The target is the spore coat protein U domain-containing protein from Acinetobacter.

Target sequence: MKKLLLLILSLSAYSIANAGFNILNTPEVISVGRCHMGYCSWSKSISTKIISETSKNVLLEATLLGGTSEFDPEDSRGGDQDIRWDKKPHKLIINCSYTKPSVGSGSQLTILDFSSEDGMPAVYDSDISVYFKYCHSYTDNGDAPKEFGYIN

Starting minibinder sequence: PPAPVTPEELAADVRRNLPPVVEDPRRFDELEAAIASGPRAFFRQARRMLREVKDEARRRERDRGEDLGVPIITINILLGDVEEALAAL

Computed backbone of the complex, before any changes:
Amino acid sequence: MKKLLLLILSLSAYSIANAGFNILNTPEVISVGRCHMGYCSWSKSISTKIISETSKNVLLEATLLGGTSEFDPEDSRGGDQDIRWDKKPHKLIINCSYTKPSVGSGSQLTILDFSSEDGMPAVYDSDISVYFKYCHSYTDNGDAPKEFGYIN
Amino acid sequence: PPAPVTPEELAADVRRNLPPVVEDPRRFDELEAAIASGPRAFFRQARRMLREVKDEARRRERDRGEDLGVPIITINILLGDVEEALAAL
Repeated sequence: MKKLLLLILSLSAYSIANAGFNILNTPEVISVGRCHMGYCSWSKSISTKIISETSKNVLLEATLLGGTSEFDPEDSRGGDQDIRWDKKPHKLIINCSYTKPSVGSGSQLTILDFSSEDGMPAVYDSDISVYFKYCHSYTDNGDAPKEFGYIN
Repeated sequence: PPAPVTPEELAADVRRNLPPVVEDPRRFDELEAAIASGPRAFFRQARRMLREVKDEARRRERDRGEDLGVPIITINILLGDVEEALAAL
């Protein structure tokens, strides 16, 4: 009993939470991204592949399914019944990094800008949402850049 | 925010991630030996090596059709870590 308990604790200690990240590796996790002009974007996780890992970052290839819904003020999440999912999943490269948080496709990454809340371009909310979903297992509606210490 | 990478951490990151694009393993040993030269000299040498390896990888893609996209992304991330560490010195 004690040896089995120690083994279980040791296995838990080897999770990929090192370097301050909590990498999402669970499929079927649905989250809302950008809501703008009566529509919301959505993503559903399919798989996560760790491409490389350094002392300061974790580089991921995320496979996900995008979707859209109409925005209904009476249902703040757009309603699970109204999401139109894309027919094919797509891949994103995500660099989990406190200094250069980035998302992109192919060999090009774009550094995410968390620094402006009142001027935050609505067009970038989906990338920010996907970043925190995959790098921190975060699907809430809070101020994730502040909650995780990227900004003050 | 985390502290800039140390020379020991960067050398380990290079050896762990860049074997697909560094054909001569002595280059890892040379970089590790440069730790003794102090952090500024080390990071300048690391930057030179990473730039050279990136150029070599791009030539391999053009000339041989190899898919080295992942190693090239990793090189660019490590170059950013080097520039951050140099700026902090």

All structures and binding effects here are predicted, not measured, and may be mistaken.

## Variant 1: V70→L

Binder V70, in helix 4, rests against I51 on a target strand. Is V70→L likely to harm binding?

No, it is predicted to help, and this variant becomes the running best. L70 keeps target I51 and also reaches I93, suggesting that the longer side chain covers this hydrophobic patch better. Elsewhere, binder P2 gains packing against target T99, and binder N17 and T74 against target S52, while binder V5 and I77 lose target K56 and N95, respectively.

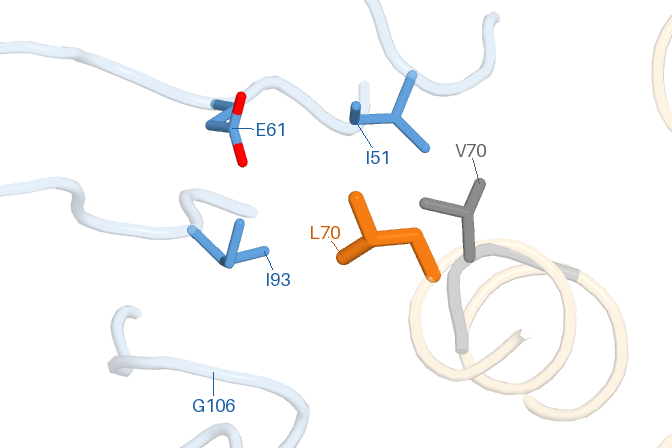
V70→L, with the old side chain in gray, the new one in orange, and target I51, E61, I93 and G106 in blue. Each close-up shows one of several predicted models, with close polar atoms joined by dashes; the discussion ignores those that don't recur across predictions.

## Variant 2: E52→D

Binder E52, in helix 3, has no lasting contact with the target. True or false: the E52→D variant is predicted to bind less tightly than the running best.

False; predicted binding is roughly equal, and E52 stays. Aspartate keeps the charge and does not engage the target either, which probably explains the tie.

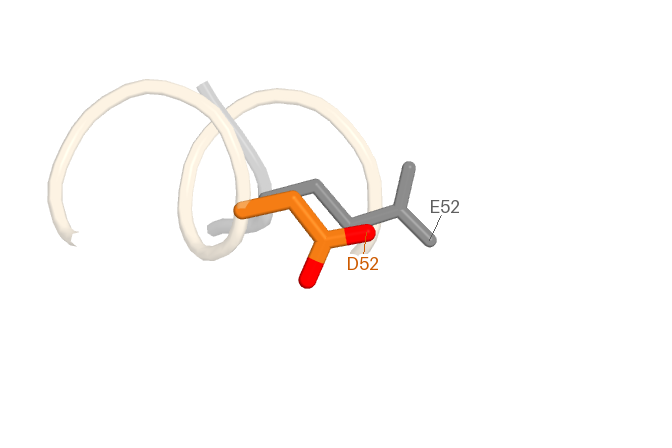
E52→D, with no target residue near enough to draw.

## Variant 3: L78→Y

Binder L78, in helix 4, only grazes target T54. What is L78→Y likely to do to binding?

It is predicted to diminish binding greatly, so it is dropped. The variant cannot be placed reliably on the target, leaving no contacts to interpret. One possibility is that the aromatic ring is too bulky for the space beside T54.

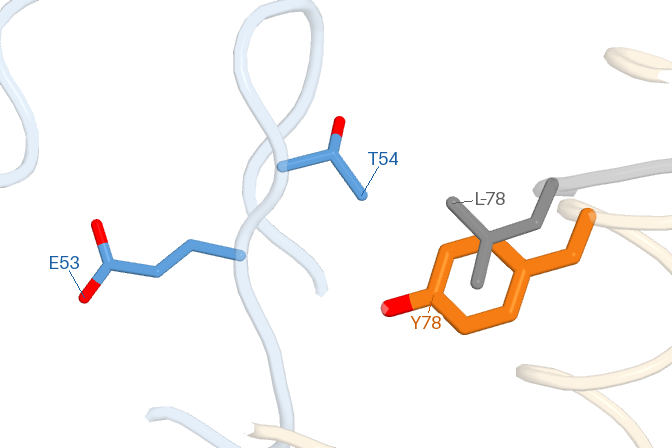
L78→Y beside target E53 and T54.

## Variant 4: R16→N

Binder R16, in helix 1, lies against target E53 and forms a salt bridge with it. Is R16→N likely to harm binding?

No, the predicted effect is neutral, and the running best stands. N16 makes no stable contact with the target, so the salt bridge appears dispensable. Charge pairs often contribute little when water competes for both partners.

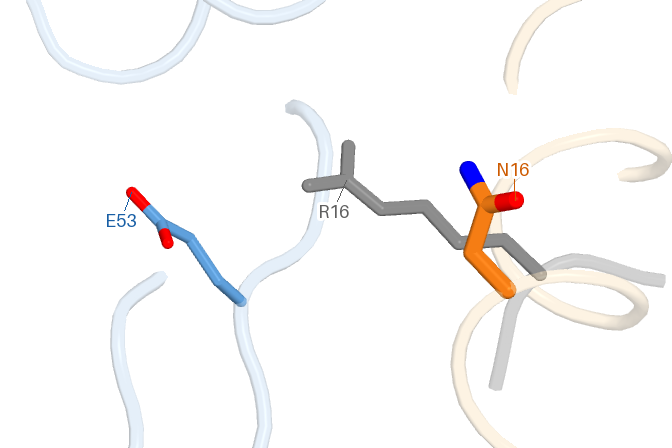
R16→N with target E53.

## Variant 5: R16→K

Binder R16 still packs against target E53 and pairs with its charge. True or false: the R16→K variant is predicted to bind less tightly than the running best.

False; it is predicted to bind more tightly, and K16 is carried forward. Lysine keeps the salt bridge without the packing. Since asparagine tied with arginine, the bridge alone cannot explain the gain; lysine may supply the charge while fitting more easily.

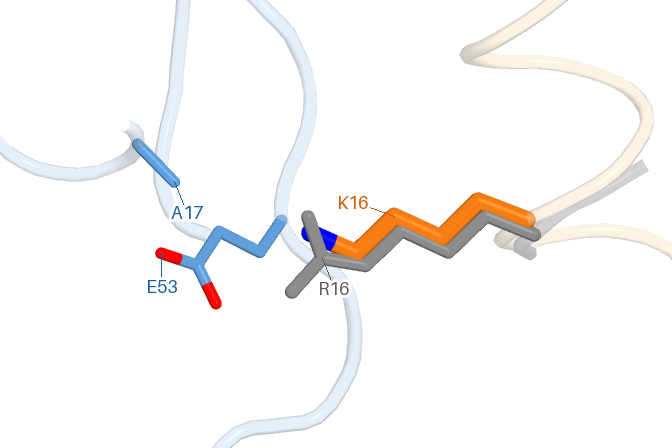
R16→K with target A17 and E53.

## Variant 6: N17→H

Binder N17, in helix 1, touches target S52 and hydrogen-bonds to the backbone of target E53. What is N17→H likely to do to binding?

Predicted binding falls sharply, so N17 stays. H17 retains both interactions and adds packing against E53, while binder I77 and D81 gain contact with target N57. However, binder K16 loses its salt bridge and binder P2 leaves target T99. The ring may fit awkwardly against the strand, though the contacts do not account for so large a drop.

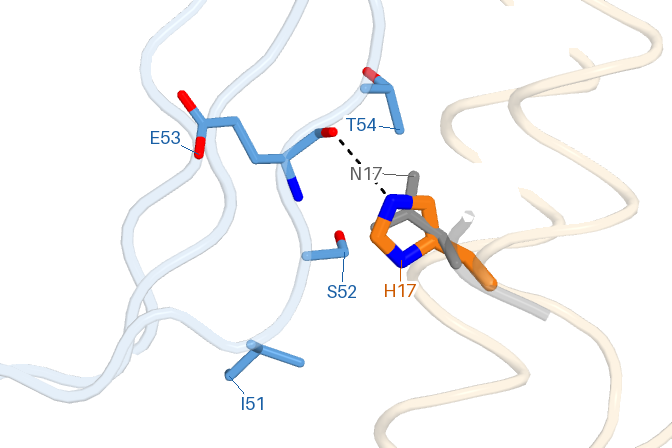
N17→H alongside target I51, S52, E53 and T54.

## Variant 7: N76→D

Binder N76 is in helix 4 but makes no consistent target contact. Is N76→D likely to be harmful to binding?

No, it is predicted to be beneficial, and D76 joins the running best. D76 does not engage the target either, but its neighbors do: I77 gains packing against target N57 and N95, and L78 against target T54. Binder K16 loses its salt bridge to target E53. The benefit seems indirect, perhaps through the way helix 4 settles on the strands.

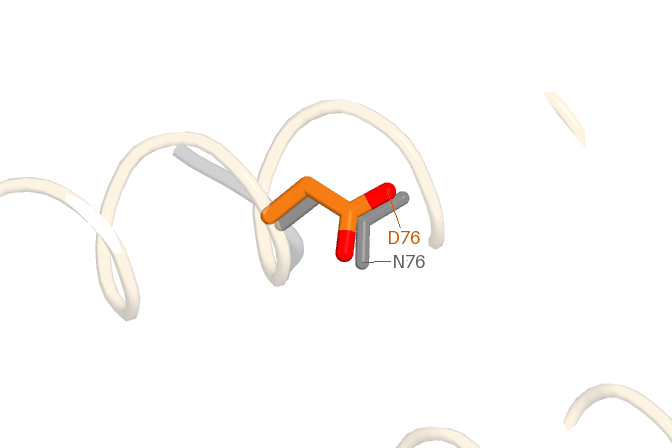
N76→D, with no target residue within drawing range.

## Variant 8: E9→D

Binder E9, in helix 1, leans on S55 in a target loop. True or false: the E9→D variant is expected to bind less tightly than the running best.

False; computed binding is about the same, and E9 is retained. D9 still touches S55, so either acidic side chain seems long enough.

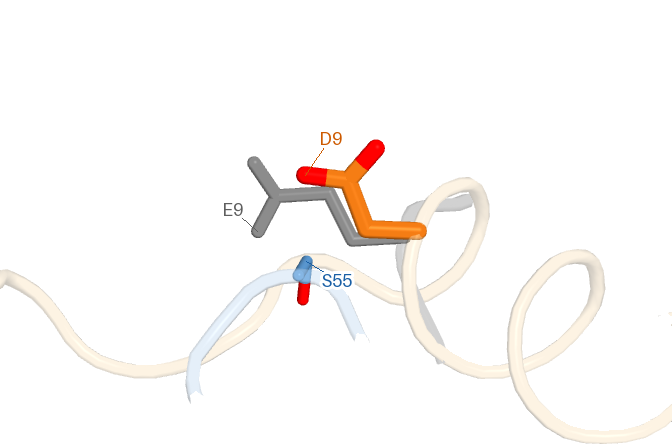
E9→D next to target S55.

## Variant 9: T74→L

Binder T74, in helix 4, sits against target S52 and hydrogen-bonds to it. What is T74→L likely to do to binding?

Little or nothing, by prediction, so T74 stays. L74 gives up the hydrogen bond but contacts target S52 and L59. Binder N17 trades packing against S52 for a hydrogen bond, binder V5 and D81 meet target K56, and binder L70 loses target I93. These gains and losses plausibly cancel.

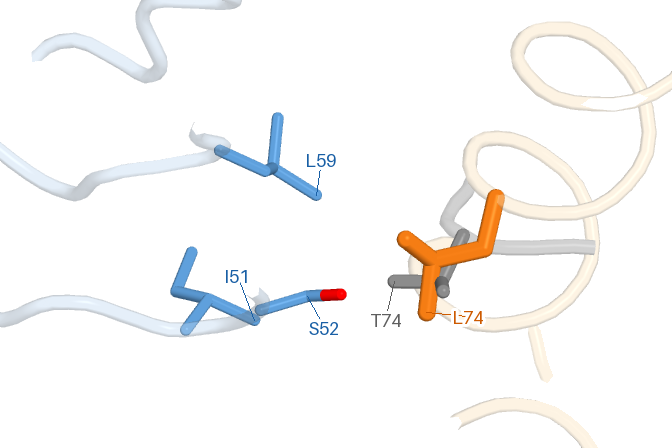
T74→L among target I51, S52 and L59.

## Variant 10: I77→V

Binder I77, in helix 4, nestles against target N57, L59 and N95. Is I77→V likely to harm binding?

No, it is modelled as neutral, and I77 remains. The smaller valine keeps N57 and N95 but misses L59. Binder L70 loses target I93, and target K56 loses its salt bridge with binder E84 while gaining contact with binder V5. A smaller branched side chain apparently preserves enough of the packing.

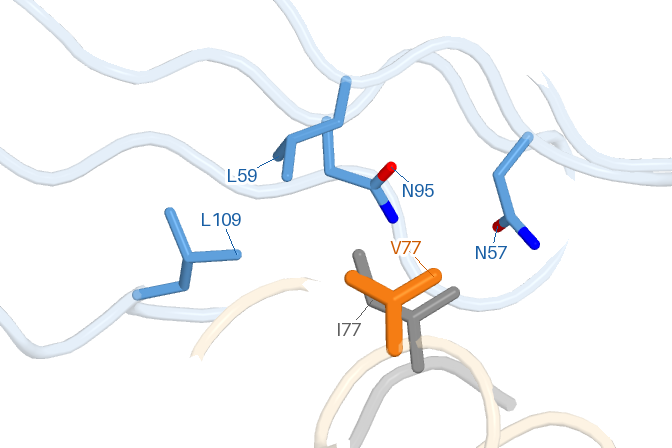
I77→V with target N57, L59, N95 and L109.

## Variant 11: L78→I

Binder L78, in helix 4, now packs against target T54. True or false: the L78→I variant is predicted to bind less tightly than the running best.

False; predicted binding is tighter, and I78 is carried forward. It touches the same T54, so the contacts do not explain the gain. Given the result with tyrosine, shape may matter here, with isoleucine's branching fitting the space better.

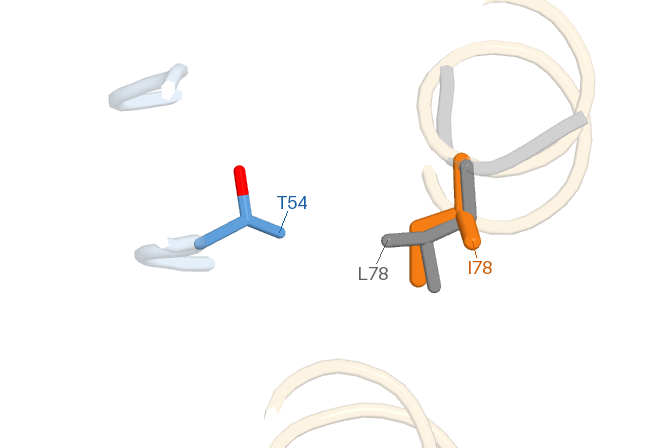
L78→I beside target T54.

## Variant 12: M49→F

Binder M49, in helix 3, has no stable target contact. What is M49→F likely to do to binding?

Essentially no change is predicted, and M49 is kept. F49 also finds no partner on the target, so this hydrophobic exchange probably leaves the interface undisturbed.

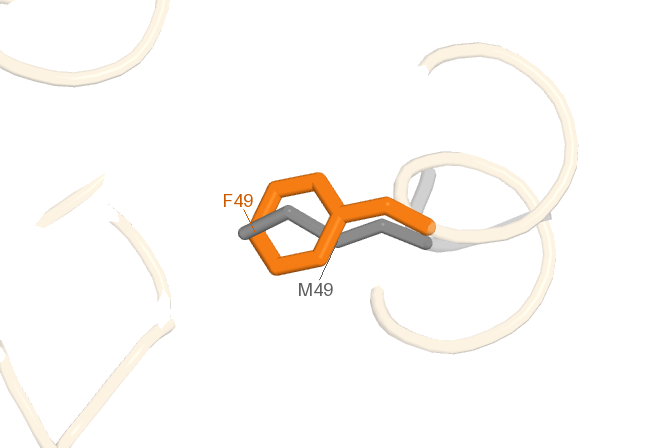
M49→F, with no target residue close enough to show.

## Variant 13: P39→D

Binder P39, also in helix 3, lies outside the interface. Is P39→D likely to hurt binding?

No, the computed effect is neutral, and the running best is unchanged. D39 forms no lasting target contact, and its charge is probably too distant to matter.

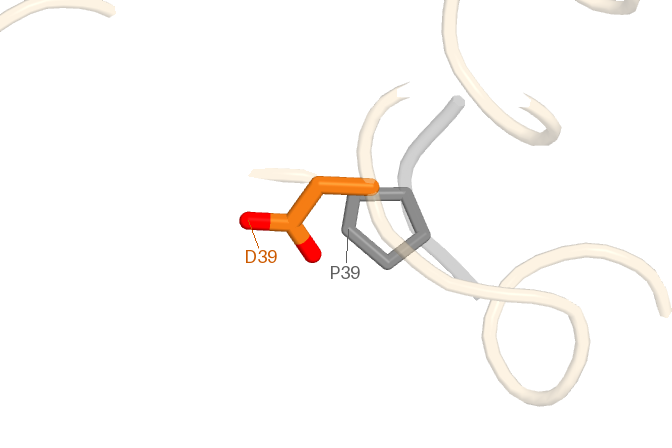
P39→D, too far from the target for any of its residues to appear.

## Variant 14: G80→D

Binder G80, in helix 4, just brushes K100 in a target loop. True or false: the G80→D variant is predicted to bind less tightly than the running best.

False; predicted binding is roughly equal, so G80 stays. D80 packs against K100 and forms a salt bridge with it. Binder K16 regains its bridge to target E53, while binder P2 loses target T99. The cost of stripping water from the charges may offset their attraction.

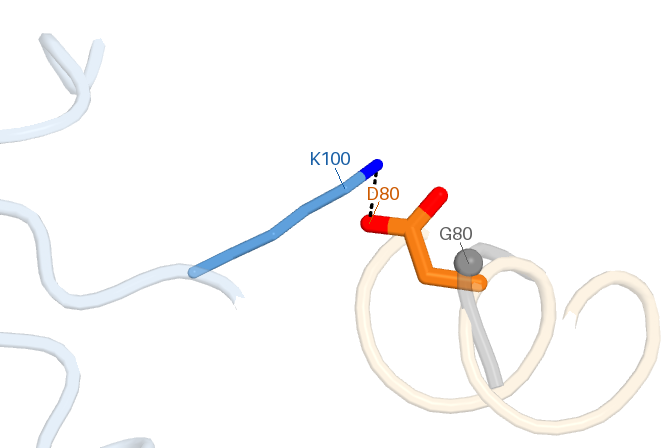
G80→D with target K100.

## Variant 15: D81→L

Binder D81, in helix 4, hydrogen-bonds to target N57. What is D81→L likely to do to binding?

It is predicted to diminish binding and is not kept. L81 rests against target K56, but its side chain cannot hydrogen-bond. Binder V5 also gains K56, whereas binder E84 loses its salt bridge to K56 and binder I77 loses N57. This polar part of the target seems better matched by aspartate.

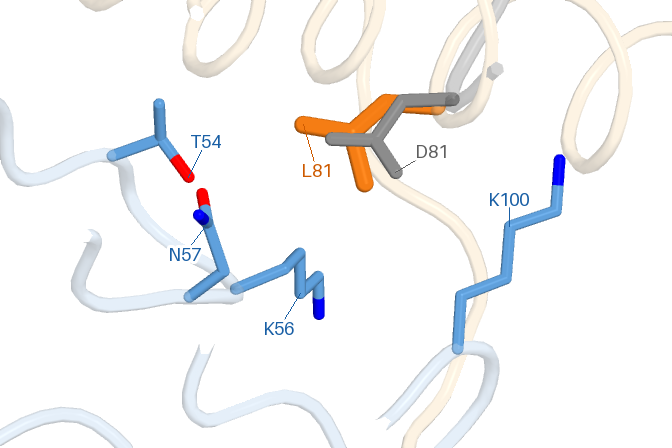
D81→L among target T54, K56, N57 and K100.

## Variant 16: D13→N

Binder D13, in helix 1, touches target T54 and S55 and hydrogen-bonds to both the backbone and side chain of S55. Is D13→N likely to harm binding?

Yes, the predicted harm is large, and D13 stays. N13 keeps the hydrogen bonds and the T54 contact but no longer packs against S55, and binder P2 loses target T99. Such modest changes suggest that the charge matters, since a carboxylate generally accepts stronger hydrogen bonds than a neutral amide.

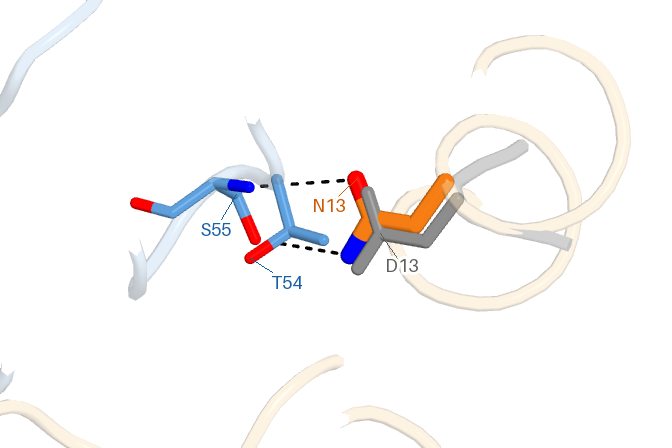
D13→N beside target T54 and S55.

## Variant 17: E9→D

Binder E9, in helix 1, still touches target S55, now in a design carrying I78. True or false: this E9→D variant is expected to bind less tightly than the running best.

False; modelled binding is again about equal, and E9 remains. D9 keeps the S55 contact. Binder P2 loses target T99 here too, so that loss alone is unlikely to explain the large drops in other variants.

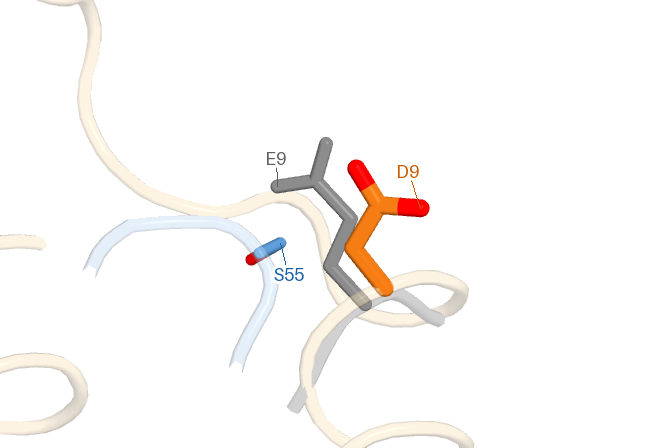
E9→D with target S55.

## Variant 18: G80→P

Binder G80, within helix 4, makes only glancing contact with target K100. What is G80→P likely to do to binding?

It is predicted to weaken binding severely and is discarded. P80 contacts target T99 and K100, and binder D81 gains target K56. However, binder T74 loses its hydrogen bond to target S52, and binder L70 and P2 lose target I93 and T99, respectively. Unlike glycine and aspartate, proline lacks a backbone amide hydrogen, so it probably distorts this helix.

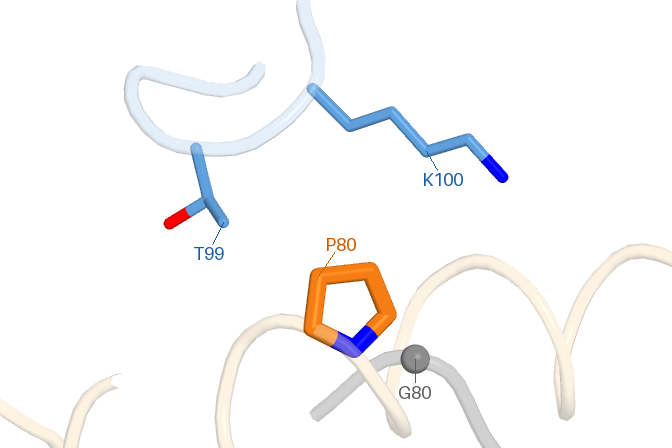
G80→P next to target T99 and K100.

## The final design

The overall best carries R16→K + V70→L + N76→D + L78→I. It is predicted to bind far better than the starting design, and its interface is modelled with confidence.

Final sequence: PPAPVTPEELAADVRKNLPPVVEDPRRFDELEAAIASGPRAFFRQARRMLREVKDEARRRERDRGEDLGLPIITIDIILGDVEEALAAL

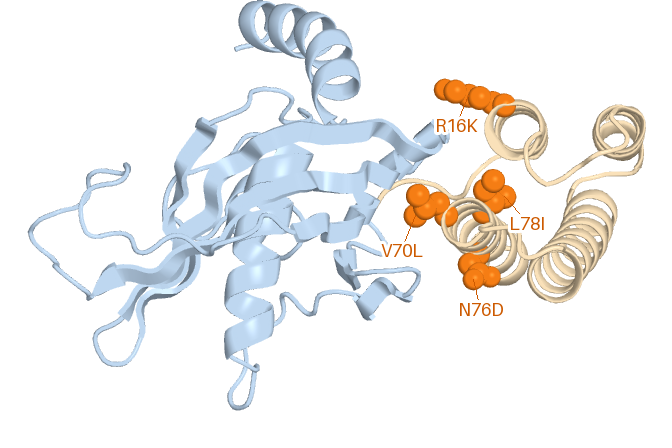
The final complex, with the target in pale blue, the binder in pale orange, and side chains that differ from the start as orange spheres.

## What this target wants from a binder

The predictions favor aliphatic side chains along binder helix 4, laid against the target's strands: leucine at 70 for target I51 and I93, isoleucine or valine at 77 near target N57 and N95, and isoleucine at 78 for target T54. Binder I73, never varied, covers target L59, S107 and L109, and position 74 accepts threonine or leucine. Aspartate is favored at 81, where it hydrogen-bonds to target N57, and at 76, where it seems to act indirectly.

On binder helix 1, the predictions favor compact polar side chains, with D13 bonding to target S55 and N17 to the backbone of target E53. Lysine does best of the residues tried at 16, ending with a hydrogen bond to that same backbone, and either acid serves at 9. Binder P2, A3 and E84 also engage target K56, though their importance is untested.

The predictions argue against removing the charge at binder position 13, or placing histidine at 17, tyrosine at 78, proline at 80 or leucine at 81. They show no clear gain from an added salt bridge to target K100 or from the substitutions tried in helix 3.